# Side-chain changes in a nanobody modelled against a MerR family regulator

The starting design was a 113-residue nanobody (VHH), modelled with all three CDRs against a largely helical surface of a MerR family transcriptional regulator from the Terrabacteria group.

Target sequence: MRIGELSERTGASVRALRYYEEQGLLRPSRTPSGQRVYTADAVARVGLLRRLYAAGLSSQVIARVMPCVDTPSTSVTGRTLEVMHGEHDRLSEQIEQLLATRDQLTLLIEAASTHHAAELAASAA

Starting nanobody: QVQLQESGGGLVQAGGSLRLSCAASGNTYDIYAMGWYRQAPGKEREFVAAINYRGSTGYADSVKGRFTISRDNAKNTVYLQMNSLKPEDTAVYYCASILTGYWGQGTQVTVSS

Modelled complex:
């Protein structure tokens, strides 16, 4: 199939499909005229890539996990789990930092609200 | 999302054979790579075999030469042919989508001496 049909079947834009190729995550064949041609497995592969990006993984991390689906083995799966656990830990740390930042803003809002209420009371007098 | 349904489990004598099936329905991108896992009572779930959409396979050392994983992409079905079964193969066998984390409910395989 051509890139347009792959785009329709997967819901990925043509631009996204070209980006996956640039990142080494999707590899089309070429016709003698140089046109991209995809086999049926590309539909499933693009769907998987979209799922991994939706989970917040970068292209670099995705490239480190894809070997477990390209060349399945016990050792490759174990390394993939270590990579994914590391990314989960990194995201958990980011969430904790964002929660602390939100808590700081809450304190500023409370202080500003107290000052505003005092200003309104003085002007109503 | 994908739903996974295992079948083919049962009771078999040592040295016997069973064929497990895993039928997938729903989103086909979640079944690019599929695997069989098993869990014996009191043990952690362990990898048995995997296959990707292009037919590349991998096996745990404990089952190499005895088990064969295959798939029929037209039917969205993955198979595990289990030959020369041993009592230590007794477990609940689970079908799973690799990386996307969908699991079937499991099918019991019991190998008697």
């Amino acid at each position: 199939m051509r890139i347009g049909e792959l785009s329709e079947r997967t819901g990925a834009s043509v631009r996204a499909l070209r980006y996956y190729e640039e990142q080494g995550l999707l590899r089309p064949s070429r016709t003698p005229s140089g046109q991209r041609v995809y086999t049926a497995d590309a539909v499933a592969r693009v769907g998987l890539l979209r799922r991994l990006y939706a989970a917040g993984l970068s292209s670099q991390v995705i490239a480190r996990v894809m070997p477990c689906v390209d060349t399945p083995s016990t050792s490759v799966t174990g390394r993939t789990l270590e990579v994914m656990h590391g990314e989960h830990d990194r995201l958990s740390e980011q969430i904790e930092q964002l929660l602390a930042t939100r808590d700081q803003l809450t304190l500023l809002i409370e202080a500003a609200s107290t000052h505003h209420a005092a200003e309104l009371a003085a002007s109503a007098a | 999302q994908v739903q996974l349904q295992e079948s083919g489990g049962g009771l078999v004598q040592a040295g016997g054979s069973l064929r497990l099936s895993c039928a997938a329905s729903g989103n086909t991108y979640d079944i690019y790579a599929m695997g069989w896992y098993r869990q014996a009572p009191g043990k952690e779930r362990e990898f048995v075999a995997a296959i990707n959409y292009r037919g590349s396979t991998g096996y745990a050392d404990s089952v190499k030469g005895r088990f064969t994983i295959s798939r029929d992409n037209a039917k969205n079905t993955v198979y595990l042919q289990m030959n020369s079964l041993k009592p230590e193969d007794t477990a609940v066998y689970y079908c799973a989508s690799i990386l996307t984390g969908y699991w079937g409910q499991g099918t019991q395989v019991t190998v008697s001496s």

Residues are numbered sequentially along each chain, without an antibody numbering scheme. In CDR1, Tyr29 lay against target Ala44 and Gly47, and Asp30 formed a salt bridge with target Arg51. Binder Tyr32 covered target Ala44, Arg45, Leu48 and Val69, while binder Ala33 also met Val69.

In CDR2, Ala50 rested on target Pro72, Asn52 hydrogen-bonded to the target backbone at Val69 and Asp70, and Tyr53 and Arg54 flanked target Asp41. Leu99 of CDR3 occupied a hydrophobic patch around target Leu48, Val65 and Val69, and framework Phe47 touched target Thr74.

Every structure and effect described here was computed, and none was measured. Each step was compared with the incumbent, the best design up to that point.

## 1. p.Tyr32Phe

The change p.Tyr32Phe was predicted to impair binding severely. Binder Tyr32 had packed against target Ala44, Arg45, Leu48 and Val69, whereas the variant could not be placed reliably. Phenylalanine lacks only the hydroxyl, suggesting that this group mattered, although no hydrogen bond was assigned to it in the starting model.

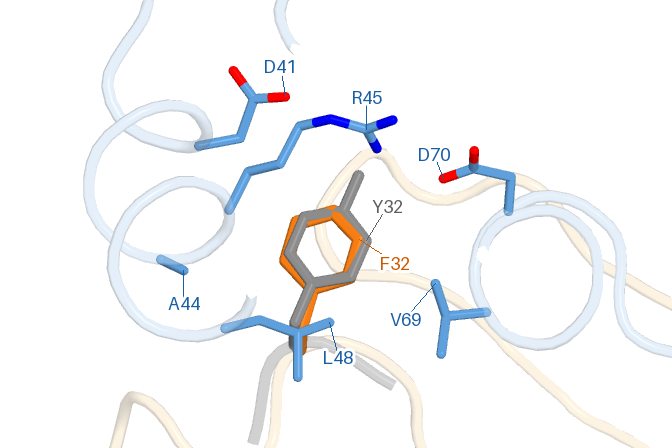
The p.Tyr32Phe site near target Ala44, Arg45, Leu48 and Val69, with the old side chain gray, the new one orange and target residues blue. Here and below, any dashes link polar atoms that lie close in one sampled model; the text follows the consensus of the predictions, so the two can differ.

## 2. p.Tyr59Asn

With p.Tyr59Asn, the design ranked about level with the incumbent and was not retained. Neither residue at this CDR2 position kept a steady contact with the target, which probably explains why the ring was dispensable.

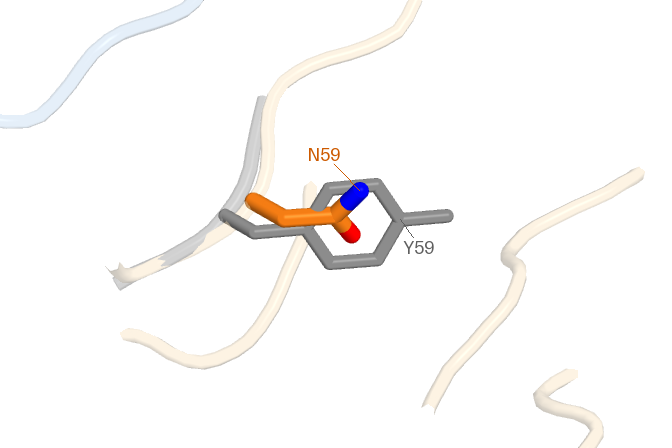
The p.Tyr59Asn site, with no target residue near enough to draw.

## 3. p.Ala33Ser + p.Tyr102Glu

The pair p.Ala33Ser + p.Tyr102Glu came out far behind in the prediction. Binder Ala33 had rested on target Val69, and Tyr102 of CDR3 had grazed target Arg51. Serine adds polarity beside a hydrophobic residue, while glutamate could in principle pair with arginine. No dependable complex emerged, and the two effects could not be separated.

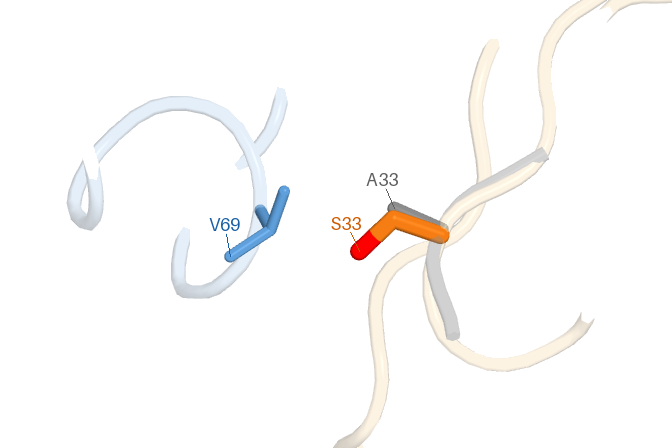
The p.Ala33Ser change beside target Val69, overlaid on the incumbent's pose.

## 4. p.Tyr59Asp

The prediction was essentially unchanged by p.Tyr59Asp, so the incumbent stayed. Like tyrosine and asparagine, aspartate found no lasting partner on the target, and even a negative charge seemed tolerable here.

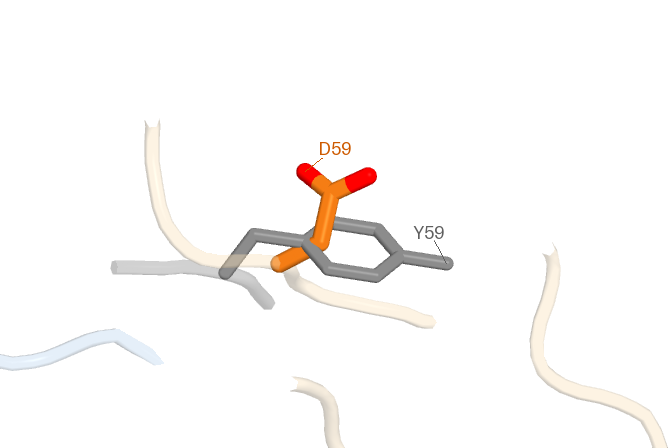
The p.Tyr59Asp site, with no target residue within drawing range.

## 5. p.Tyr32Phe + p.Ala50Phe

The combination p.Tyr32Phe + p.Ala50Phe ranked far worse. Binder Tyr32 had covered the patch around target Leu48, and Ala50 had met target Pro72, but the variant's placement was uncertain. Because p.Tyr32Phe had been very damaging alone, the step showed only that a ring at position 50 did not rescue it.

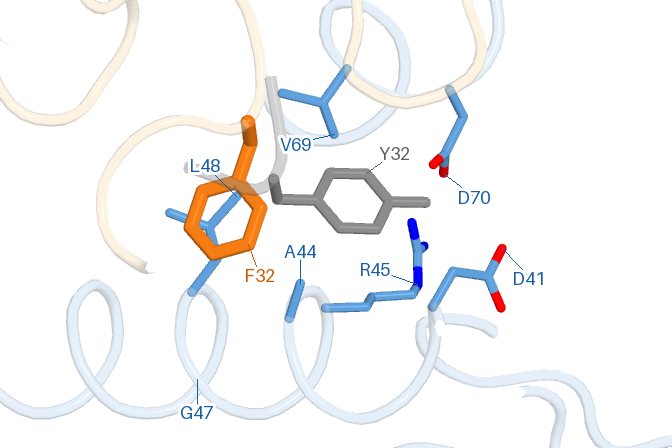
The p.Tyr32Phe change among target Ala44, Arg45, Leu48 and Val69.

## 6. p.Ile98Lys

A large loss of binding was predicted for p.Ile98Lys. Ile98 of CDR3 had only brushed target Cys68 and Val69, yet the lysine variant had no credible docking position. A charge may have been costly beside these nonpolar residues, or isoleucine may have supported the loop's shape.

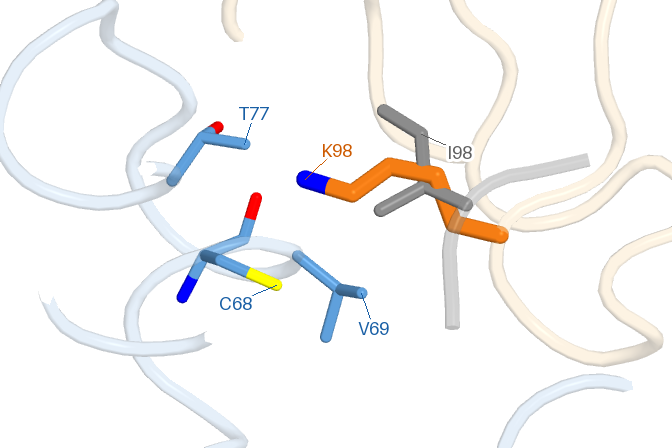
The p.Ile98Lys change near target Cys68, Val69 and Thr77, overlaid on the incumbent's pose.

## 7. p.Tyr32Gln

The p.Tyr32Gln variant fell far behind in the prediction and gave no trustworthy complex. Glutamine can form hydrogen bonds but lacks the broad ring that had lain against target Ala44, Arg45, Leu48 and Val69. Polarity alone appeared insufficient.

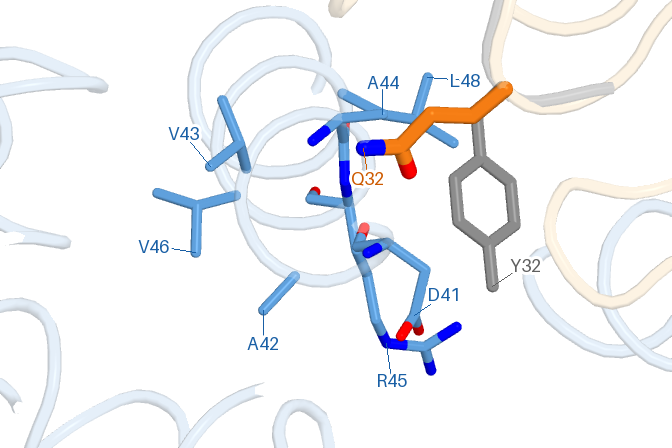
The p.Tyr32Gln change near target Ala44, Arg45 and Leu48, superimposed on the incumbent's pose.

## 8. p.Tyr32His + p.Asn52Asp

Together, p.Tyr32His + p.Asn52Asp ranked worse than the incumbent, and the binding mode was unresolved. Histidine offered a smaller ring for the patch around target Leu48. Aspartate lacked the amide donor of binder Asn52, which had bonded to the target backbone at Val69 and Asp70. Either change could have been responsible.

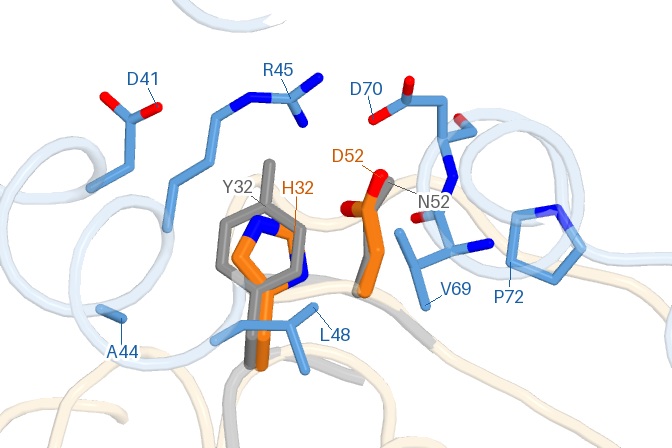
The p.Tyr32His + p.Asn52Asp changes near target Arg45, Leu48, Val69 and Asp70, overlaid on the incumbent's pose.

## 9. p.Gly58Ser

After p.Gly58Ser, the ranking was about the same, and the change was not kept. Gly58 of CDR2 had skimmed target Pro72, whereas serine packed against it and hydrogen-bonded to its backbone. Binder Leu99 also reached target Leu52. These extra contacts brought no evident predicted benefit.

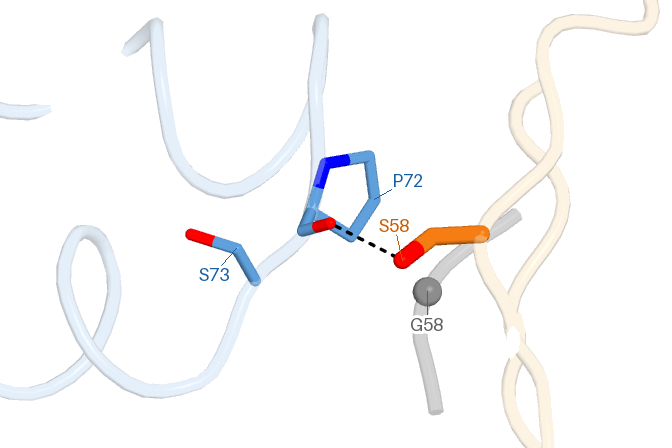
The p.Gly58Ser change beside target Pro72 and Ser73.

## 10. p.Tyr32Ile

Binding was predicted to be greatly impaired by p.Tyr32Ile, which left the nanobody without a well-defined position. Isoleucine could suit target Leu48 and Val69 chemically, but it is shorter than tyrosine, branched and without a hydroxyl. Hydrophobicity alone seemed inadequate too.

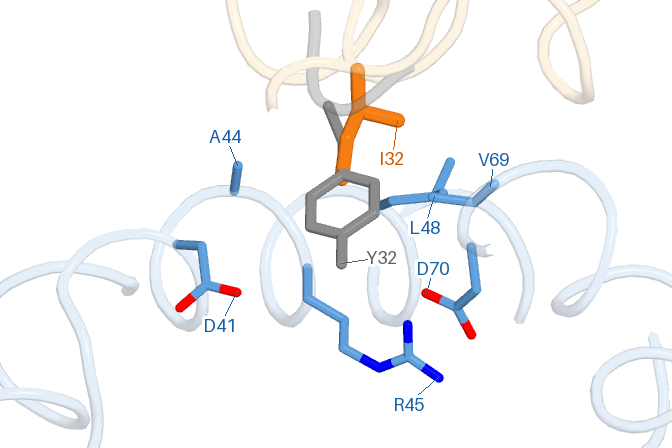
The p.Tyr32Ile change among target Ala44, Arg45, Leu48 and Val69.

## 11. p.Asn52Lys

The change p.Asn52Lys ranked far worse. The hydrogen bonds from binder Asn52 to the target backbone at Val69 and Asp70 gave way to an uncertain arrangement. Lysine can donate hydrogen bonds, but its long, charged side chain probably could not reproduce the compact amide's geometry.

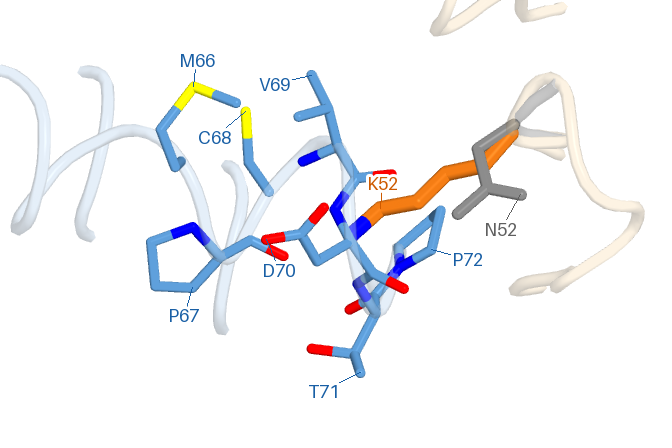
The p.Asn52Lys change near target Val69, Asp70 and Pro72, superimposed on the incumbent's pose.

## 12. p.Asp30Ser

The p.Asp30Ser variant came out ahead in the prediction and became the incumbent. This CDR1 position gave up its salt bridge with target Arg51 and instead packed against target Gly47. Elsewhere, binder Tyr32 gained target Asp41, binder Phe47 gained Ser73, and binder Leu99 gained Leu52. A small neutral residue may have let the nanobody settle more favorably than the charge pair had allowed.

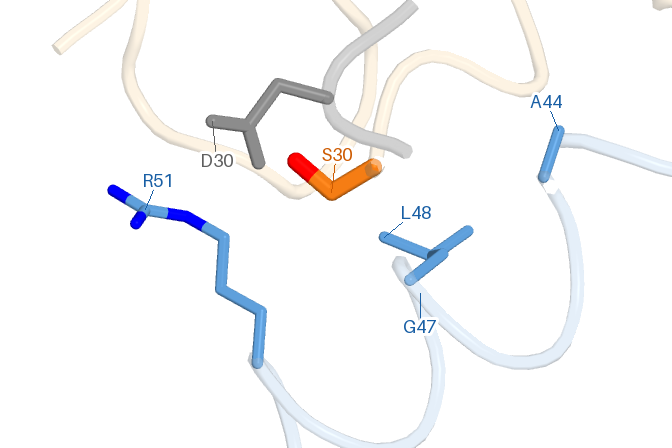
The p.Asp30Ser change near target Ala44, Gly47, Leu48 and Arg51.

## 13. p.Tyr53Leu

Added to p.Asp30Ser, p.Tyr53Leu was predicted to improve binding and was carried forward. Binder Tyr53 had touched target Ala40, Asp41 and Ala44, while leucine retained only Asp41. Binder Tyr29 now packed against and hydrogen-bonded to target Arg51, and binder Tyr32 hydrogen-bonded to target Arg45.

Binder Ser30 lost target Gly47, binder Tyr32 lost Asp41, and binder Asn52 lost its bond to the Asp70 backbone. The smaller side chain may have permitted a shift that favored the two tyrosine–arginine interactions.

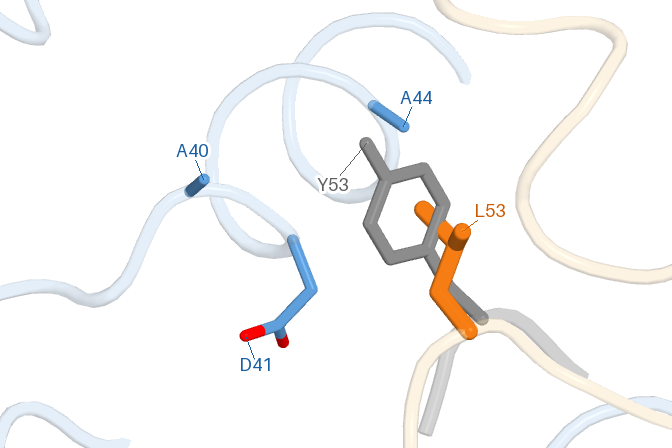
The p.Tyr53Leu change beside target Ala40, Asp41 and Ala44.

## 14. p.Ser56Asn + p.Thr57Ala

The design with p.Ser56Asn + p.Thr57Ala ranked better and replaced the incumbent. Before and after, these CDR2 positions made only glancing contact with target Asp70 and Pro72, respectively. Framework Tyr37 newly packed against target Thr77. The local contacts did not explain the gain, and neither change could be credited alone.

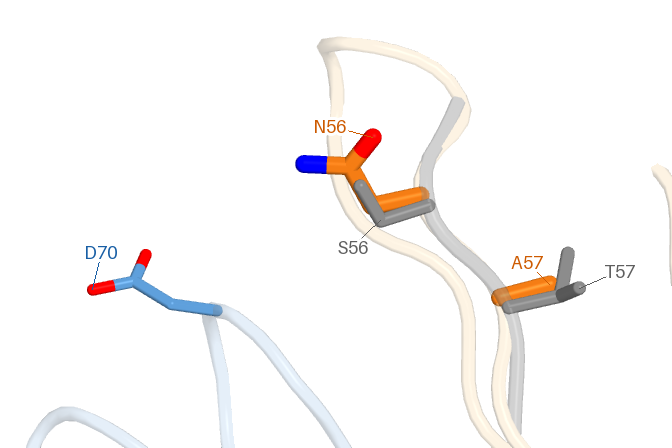
The p.Ser56Asn + p.Thr57Ala changes, shown with target Asp70.

## 15. p.Tyr32Arg

The change p.Tyr32Arg was predicted to impair binding greatly. Binder Tyr32 had by then combined its packing with a hydrogen bond to target Arg45, and the variant had no reliable fit. Arginine removed the phenolic ring and may also have been repelled by Arg45.

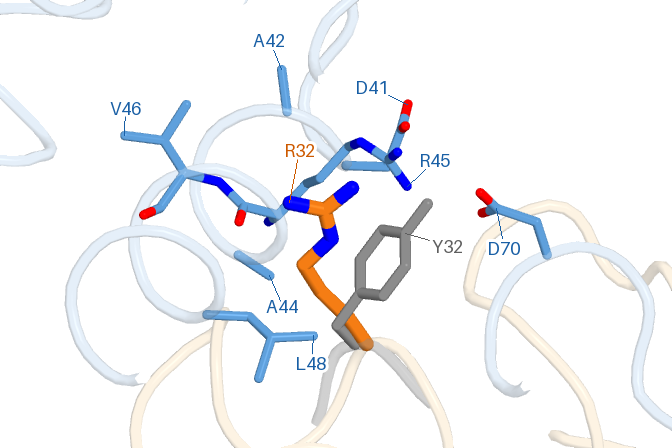
The p.Tyr32Arg change near target Asp41, Arg45 and Leu48, overlaid on the incumbent's pose.

## 16. p.Tyr32Arg + p.Leu53Val

The pair p.Tyr32Arg + p.Leu53Val ranked far below the incumbent, with no convincing orientation. It replaced the tyrosine bonded to target Arg45 and shortened the side chain resting on target Asp41. Since p.Tyr32Arg alone had caused a large drop, valine's own effect remained unknown.

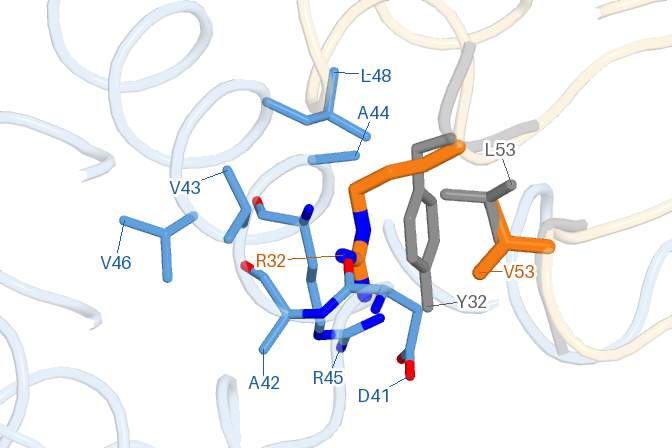
The p.Tyr32Arg + p.Leu53Val changes near target Asp41, Ala44, Arg45 and Leu48, overlaid on the incumbent's pose.

## 17. p.Asn52Ser

With p.Asn52Ser, the design came out far behind in the prediction and could not be docked with confidence. Binder Asn52 had retained its hydrogen bond to the backbone of target Val69, which serine may have been too short to reach. Alongside the lysine result, this suggested a need for a donor of particular length and shape.

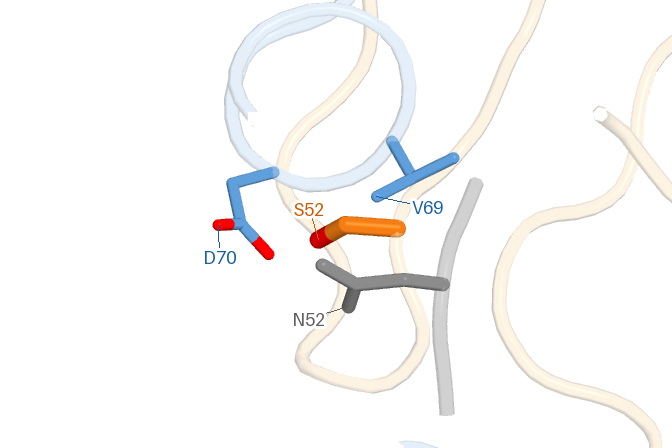
The p.Asn52Ser change beside target Val69 and Asp70.

## 18. p.Tyr102Arg

Predicted binding was sharply impaired by p.Tyr102Arg. Tyr102 of CDR3 had packed against target Arg51 in the incumbent, whereas the variant's interface was undetermined. An aromatic ring can lie favorably against arginine, so losing it, perhaps compounded by charge repulsion, was a plausible cause.

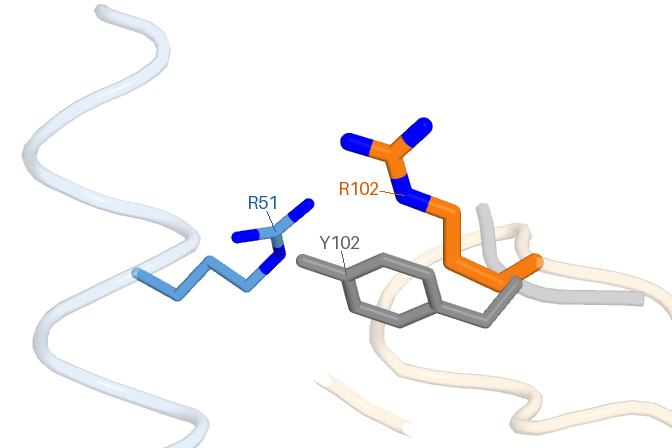
The p.Tyr102Arg change beside target Arg51, superimposed on the incumbent's pose.

## The resulting design

The best design carried p.Asp30Ser + p.Tyr53Leu + p.Ser56Asn + p.Thr57Ala. It ranked far better than the starting nanobody, although its predicted interface was only moderately confident.

Final nanobody: QVQLQESGGGLVQAGGSLRLSCAASGNTYSIYAMGWYRQAPGKEREFVAAINLRGNAGYADSVKGRFTISRDNAKNTVYLQMNSLKPEDTAVYYCASILTGYWGQGTQVTVSS

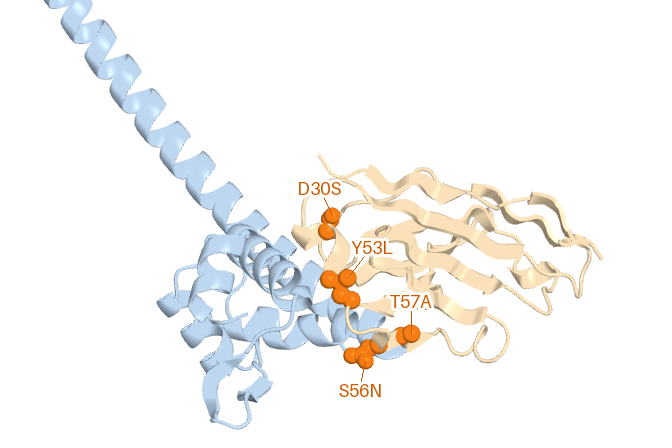
The whole final complex, with the target pale blue, the binder pale orange and side chains that differ from the start shown as orange spheres.

## What the predictions favored for this target

The predictions favored nonpolar cover for target Leu48, Val65, Cys68 and Val69, supplied by binder Leu99 with help from Ala33 and Ile98. Binder position 32 appeared to need tyrosine, combining a ring for packing with a hydroxyl able to bond to target Arg45. Position 52 favored asparagine, directed at the target's Val69 backbone.

Target Arg51 was met by binder Tyr29, Tyr102 and the Thr100 backbone, while binder Arg54 formed a salt bridge with target Asp41. Binder Tyr37, Phe47 and Ala50 covered the stretch from target Pro72 to Thr77. Of these residues, only Tyr102 was changed alone, so the others' roles rested on modelled contacts.

On the binder, serine was preferred to aspartate at position 30 and leucine to tyrosine at 53, while Asn56 and Ala57 were favored as a pair. Positions 58 and 59 were indifferent to the changes tried. The predictions argued against replacing Tyr32 or Asn52, and against lysine at position 98 or arginine at 102.